# Side-chain swaps in a minibinder against uL29

The target is large ribosomal subunit protein uL29.

Target sequence: MADMVGVHRLASTKMKIKELREKSEKELQTMLEENREKLRQIKFEFASKQPKNPKIISQLKKDIARILTLLNYRT

Starting binder: SPSVIRDIHEFFVKFFGDDDDDDAEEMFNISIAENGSSPTKKEAAKILLKFYEETGDEDLKRFIKKFIKSD

This is the structural model for those sequences.
């Protein structure tokens, strides 16, 4: 069952505040725009269909909030 | 006020905390707690409104409305 451990690790490798702190302001802005677009597209898809995995929306919202926190309030 | 800060902290943990709450705690510290001894209610509301504007999260919207109205 090594695949189960690998899948668990991939799911837990999402961006965290500690990793984002090392990004430049320009990199964070780029990541923010990418996540905004992903959230917009997924919300559009869910407007025409019932979501099968609403956790993806929750994760995108959290990633956006993490990036915003660093852009607006870091140092 | 300590009760305002505690309420916001608990919301951050609930809203952002899925696993280990380290990220939620760090986000709270960066945006809210590190802005001095205590943020004004207005300052905290601006931060939360920014998150709502970006995410469209209805739980966040309800918390902000209750937070602003209560004081």
């Amino acid at each position: 069952m090594a695949d189960m451990v690998g899948v668990h690790r991939l799911a837990s490798t999402k961006m965290k505040i500690k990793e984002l702190r090392e990004k430049s302001e320009k990199e964070l802005q780029t990541m923010l725009e990418e996540n905004r677009e992903k959230l917009r597209q997924i919300k559009f898809e869910f407007a025409s269909k019932q979501p099968k995995n609403p956790k993806i929306i929750s994760q995108l919202k959290k990633d956006i909030a993490r990036i915003l926190t660093l852009l607006n309030y870091r140092t | 006020s300590p009760s305002v800060i505690r309420d916001i902290h608990e919301f951050f943990v609930k809203f952002f905390g899925d696993d280990d709450d380290d990220d939620a705690e760090e986000m709270f510290n960066i945006s809210i707690a590190e802005n001095g001894s205590s943020p004004t209610k207005k300052e905290a509301a601006k931060i939360l409104l920014k998150f709502y504007e970006e995410t469209g999260d209805e739980d966040l919207k309800r918390f902000i409305k209750k937070f602003i109205k209560s004081d």

Every structure and every change in binding described here is a computed prediction, not a measurement.

## Binder helix 3 and the surface around target L68

How does the binder mutant K50E/F51Y compare with the starting design?

Result: It is predicted to weaken binding greatly. Binder F51 originally rests on target A65 and L68, while K50 grazes L68 and N72. A hydroxyl may suit that nonpolar patch poorly, but the mutant cannot be placed reliably, and neither swap is isolated. The starting design remains the incumbent, the best so far.

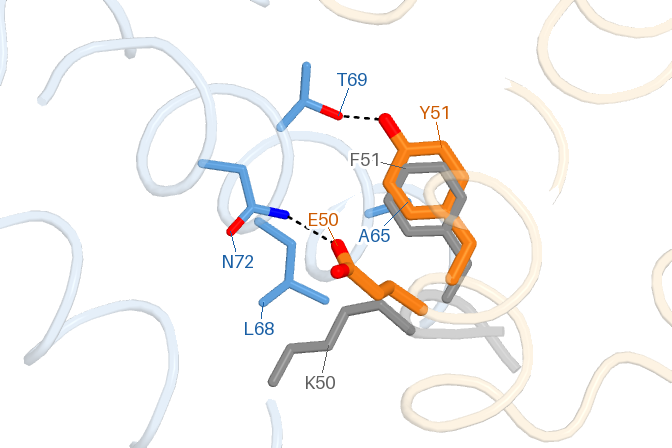
K50E/F51Y near target A65, L68 and N72, with old side chains gray, new ones orange and target residues blue. Here and below, any dashes link polar atoms that lie close in one sampled model; some don't hold up in repeat predictions, and the text doesn't count them.

What does F51A/E54D/D57S do?

Result: This mutant underperforms badly in silico and finds no dependable binding mode. It removes the ring at 51 and alters both acids that form salt bridges with target R36 and K61, plausibly costing several anchors at once.

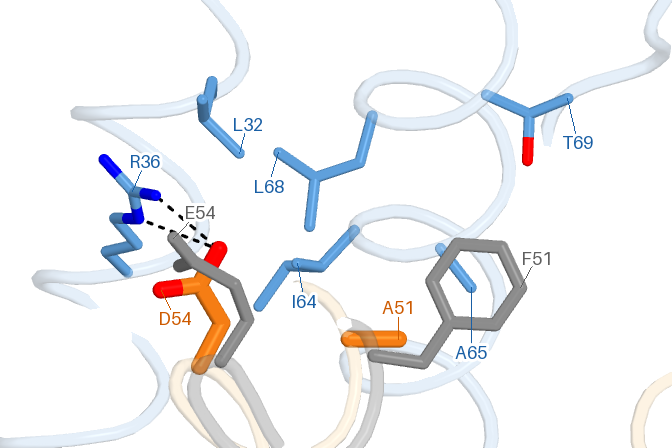
F51A/E54D beside target R36, A65 and L68.

How does D18W/F51V/T55Q fare?

Result: It is predicted to be strongly deleterious. In the incumbent, D18 pairs with target K62, F51 covers target A65 and L68, and the T55 backbone hydrogen-bonds to target K43. The mutant's placement is too uncertain to show which swap matters.

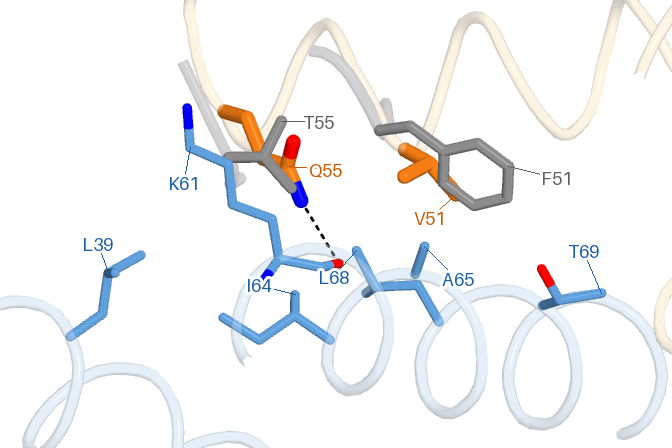
F51V/T55Q among target K61, I64, A65 and L68.

## The binder face spanning target I17, K62 and R66

What happens with F15W/E34K?

Result: The pair is predicted to strengthen binding greatly and becomes the incumbent. Where F15 only brushes target K62, W15 lies against K61, K62 and A65 and makes a backbone hydrogen bond to K62. Its broad indole probably suits the hydrocarbon stems of those lysines. Binder K34 just reaches target N72, but its contribution cannot be separated out.

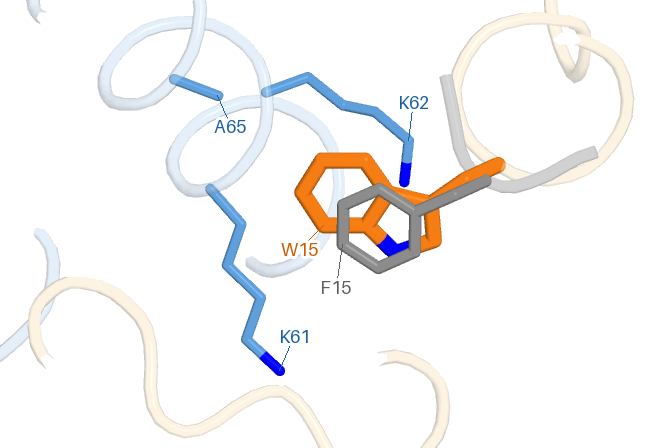
F15W with target K61, K62 and A65.

On this new background, what is the effect of D23E/E54A/D57S?

Result: These swaps are predicted to destabilize the complex severely. Binder E23 keeps the salt bridge to target R66, but A54 and S57 give up those to target R36 and K61, and W15 loses packing. The missing charge pairs are a likely cause.

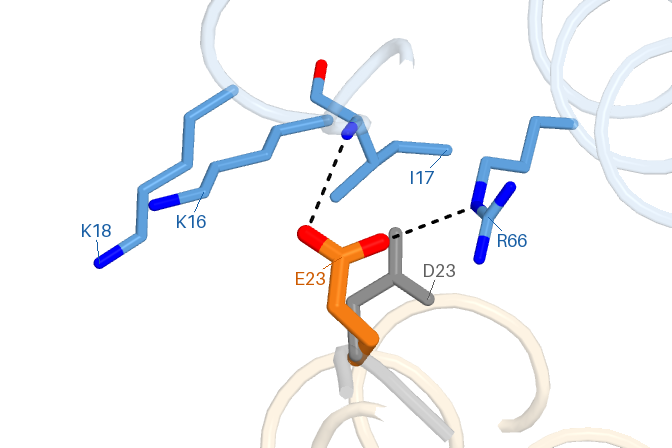
D23E near target K16, I17 and R66.

Where does W15F/D23E/F51W stand?

Result: It underperforms the incumbent in silico. Binder F15 holds target K62 but lets go of K61 and A65, while E23 and W51 largely preserve their predecessors' contacts. The smaller ring at 15 may explain the decline.

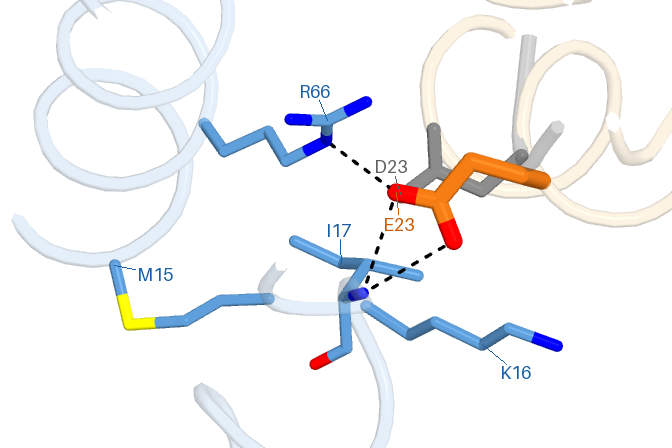
D23E alongside target M15, K16, I17 and R66.

What follows from F16I/D18Y/D57T?

Result: Binding is predicted to weaken sharply, and no trustworthy arrangement emerges. The incumbent's F16 nestles against target K62, A65 and R66, and its D57 pairs with target K61. Isoleucine probably covers less of that surface, and threonine has no charge to offer.

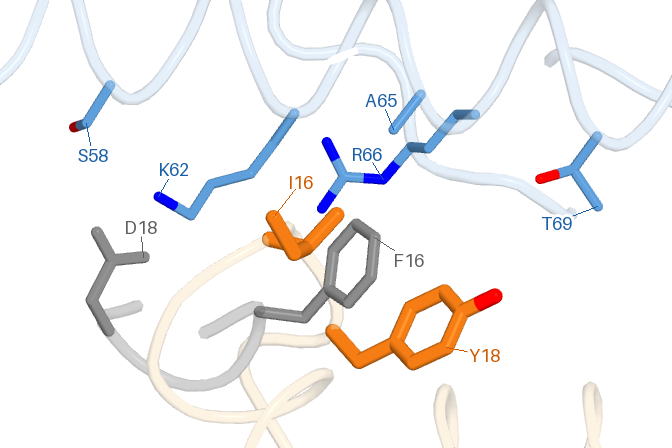
F16I/D18Y overlaid on the earlier design's pose, near target K62, A65 and R66.

How does the complex respond to D19W/M27S/G56T?

Result: The mutant is predicted to be highly deleterious, with its position on the target unresolved. It removes the acid paired with target K55 and the methionine lying against target I17, R66 and T69. Either loss could matter, as could stiffening the binder's loop at G56.

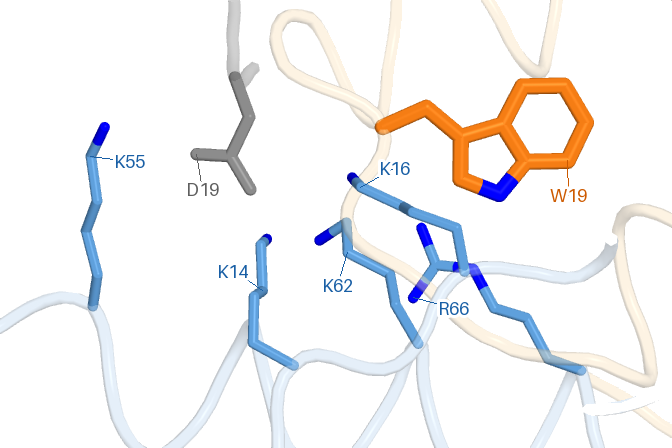
D19W superposed on the earlier design's pose, with target K55, K62 and R66.

What about M27L/S31G/F51W?

Result: This combination is predicted to destabilize the complex. Binder L27 and W51 keep the same partners, but G31 nearly loses target T69, and F16 comes off target A65. Glycine may also make binder helix 2 less stable.

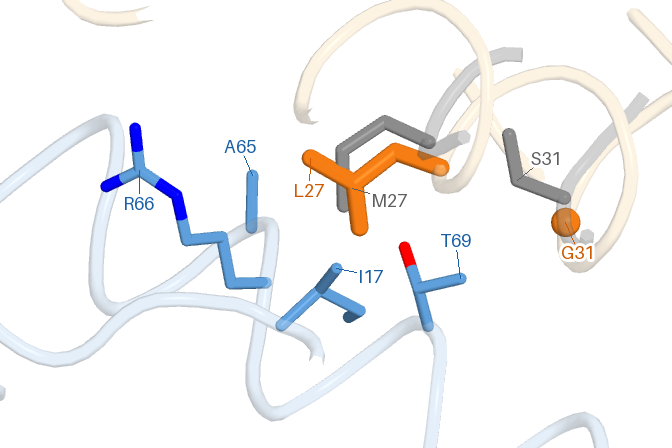
M27L/S31G facing target I17, R66 and T69.

## The interface edges, from target K16 to Y73

How does D18S/N35F/D57Q compare?

Result: It underperforms heavily in silico and cannot be positioned with confidence. Of the three original residues, only D57 has a firm contact, with target K61, so losing that salt bridge is the most direct explanation.

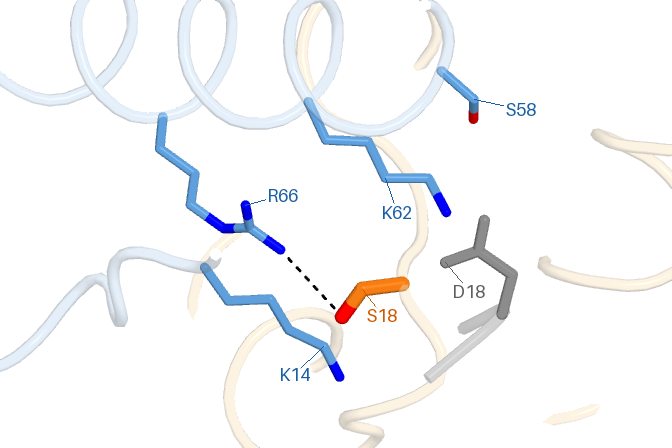
D18S near target K14, S58, K62 and R66.

What does N35F/K50Q/F51W do?

Result: It outperforms the incumbent in silico, and all three swaps carry forward. Binder K50 sits near the like-charged target R36; Q50 removes that charge, stays against target L68 and adds a hydrogen bond to N72. Binder W51 rests on target A65, and F35 has no lasting partner. Position 50 offers the clearest rationale, though it is not tested alone.

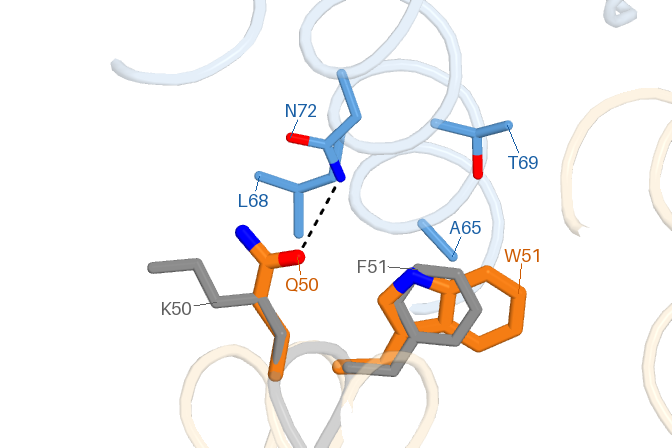
K50Q/F51W beside target A65, L68 and N72.

Building on that design, how does F16L/D23E/K46E fare?

Result: It is predicted to weaken binding. Binder L16 retains target K62 but loses A65 and R66. Since E23 matches the contacts of D23 and position 46 has no steady partner, the lost aromatic ring is the likeliest cause.

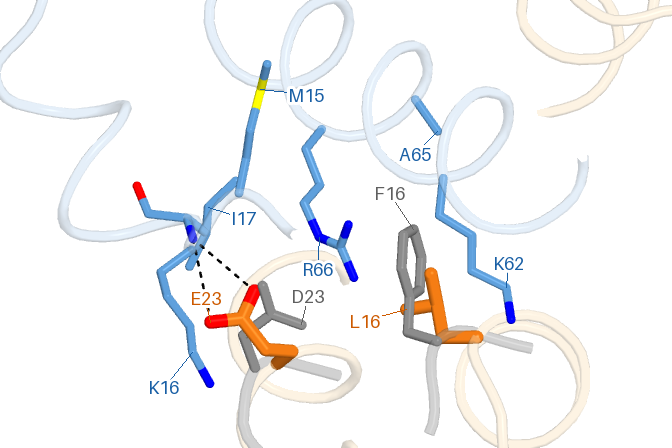
F16L/D23E among target I17, K62, A65 and R66.

What is the effect of I30L/S31Y?

Result: The pair is predicted to be deleterious. Binder L30 still meets target I17, T69 and Y73 but no longer R21, and Y31 finds nothing to hold. Isoleucine's branching may fit this site better.

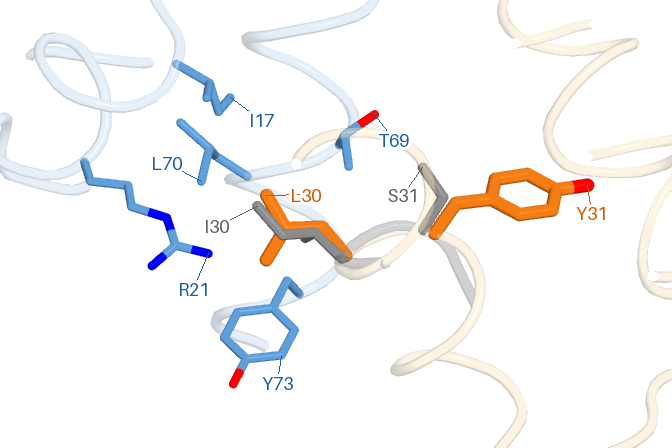
I30L/S31Y near target I17, R21, T69 and Y73.

Where does D19I/D21E stand?

Result: It is predicted to destabilize the complex greatly. Binder E21 loses the contact D21 makes with target K16, although binder D20 picks up a salt bridge there. Position 19 has no stable partner in either design. The contacts do not explain so large a drop.

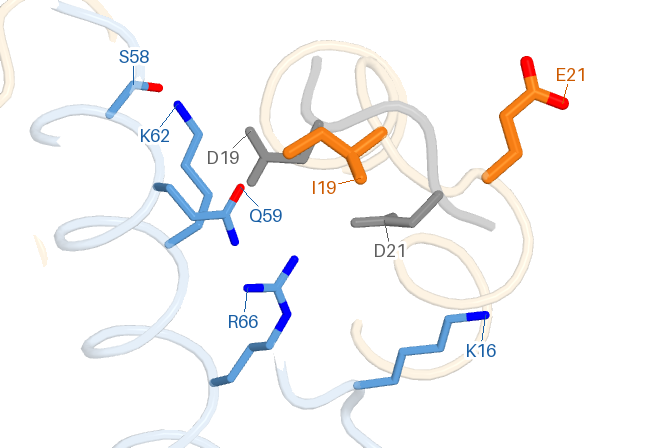
D19I/D21E with target K16, K62 and R66.

What happens with D18N/S31D?

Result: This mutant underperforms in silico. Binder D31 gains a hydrogen bond to target T69, and N18 stays unengaged. Meanwhile, F16 leaves target A65 and I30 leaves target I17, so the new bond may not repay the lost nonpolar contact.

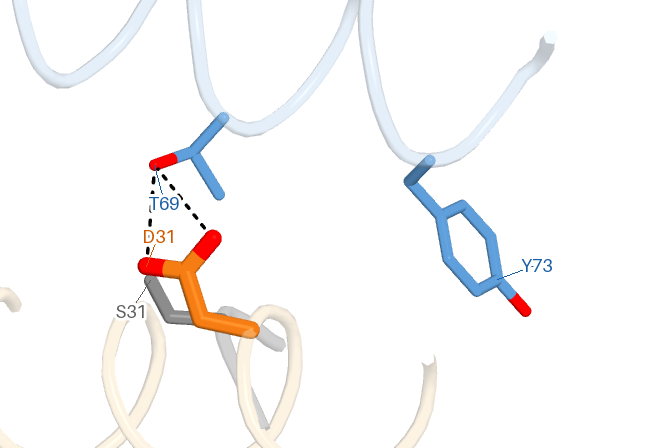
S31D beside target T69 and Y73.

How does the complex respond to D18S/Q50W/G56Y?

Result: Binding is predicted to weaken substantially. Binder W50 lies against target L68 and N72 but lacks glutamine's hydrogen bond. S18 and Y56 gain no contacts, and replacing the loop glycine may add strain that the contacts do not reveal.

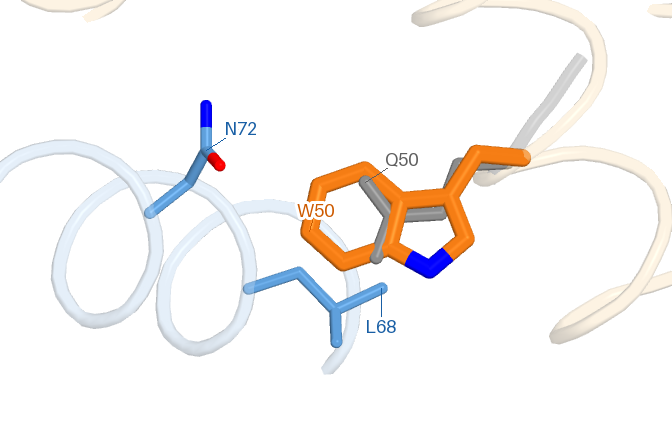
Q50W next to target L68 and N72.

## Binder helix 2 along target I17 and T69

What follows from E26I/S31I/D71Q?

Result: It is predicted to be roughly neutral, so the incumbent stays. Binder I26 trades a salt bridge with target R21 for packing against K18 and R21. Binder I31 settles on target T69, I30 loses target I17, and Q71 remains unengaged. Gains and losses may cancel.

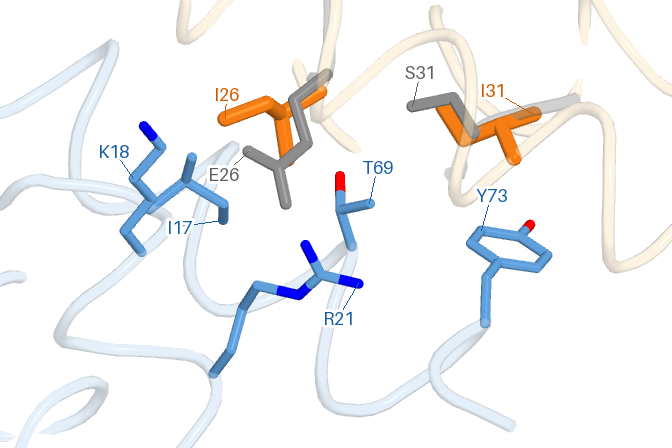
E26I/S31I facing target I17, K18, R21 and T69.

How does D23E/F28A/S31I compare?

Result: It about matches the incumbent in silico and is not adopted. Binder E23 keeps the salt bridge to target R66 but drops the hydrogen bond to the I17 backbone. Positions 28 and 31 make little or no contact, while binder F35 and I47 reach target Y73, perhaps compensating.

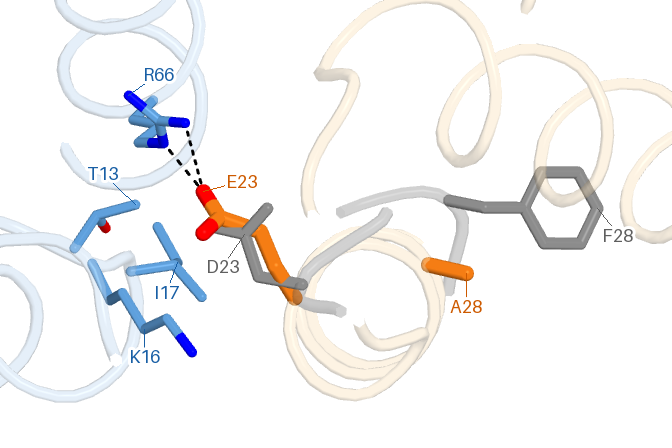
D23E/F28A near target K16, I17 and R66.

## The whole interface

The best design carries F15W/E34K/N35F/K50Q/F51W. It is predicted to bind far more strongly than the start, through a confidently modelled interface.

Final binder: SPSVIRDIHEFFVKWFGDDDDDDAEEMFNISIAKFGSSPTKKEAAKILLQWYEETGDEDLKRFIKKFIKSD

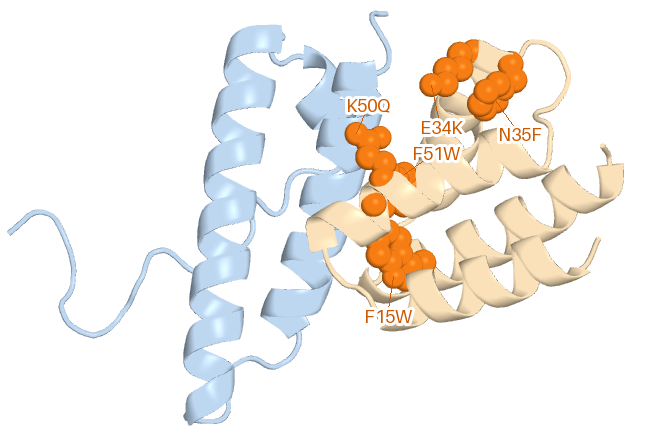
The final complex, with the target pale blue, the binder pale orange and side chains that differ from the start as orange spheres.

The predictions favor a nonpolar center bordered by acids, though every mutant combines swaps, so preferences at single positions are inferences. Aromatic binder residues W15, F16 and W51 (or F51) surround target A65, while hydrophobic M27 and I30 cover target I17 and T69.

Around them, binder D23, E26, E54 and D57 pair with target R66, R21, R36 and K61, respectively; the charge at 26 appears exchangeable for nonpolar packing. Binder D21 meets target K16, the T55 backbone bonds to target K43, and a neutral hydrogen-bonding side chain at 50 suits target N72.

The predictions disfavor mutants that shrink the rings at 15, 16 or 51, remove the acid at 57, or put larger or branched residues in place of D19 or G56.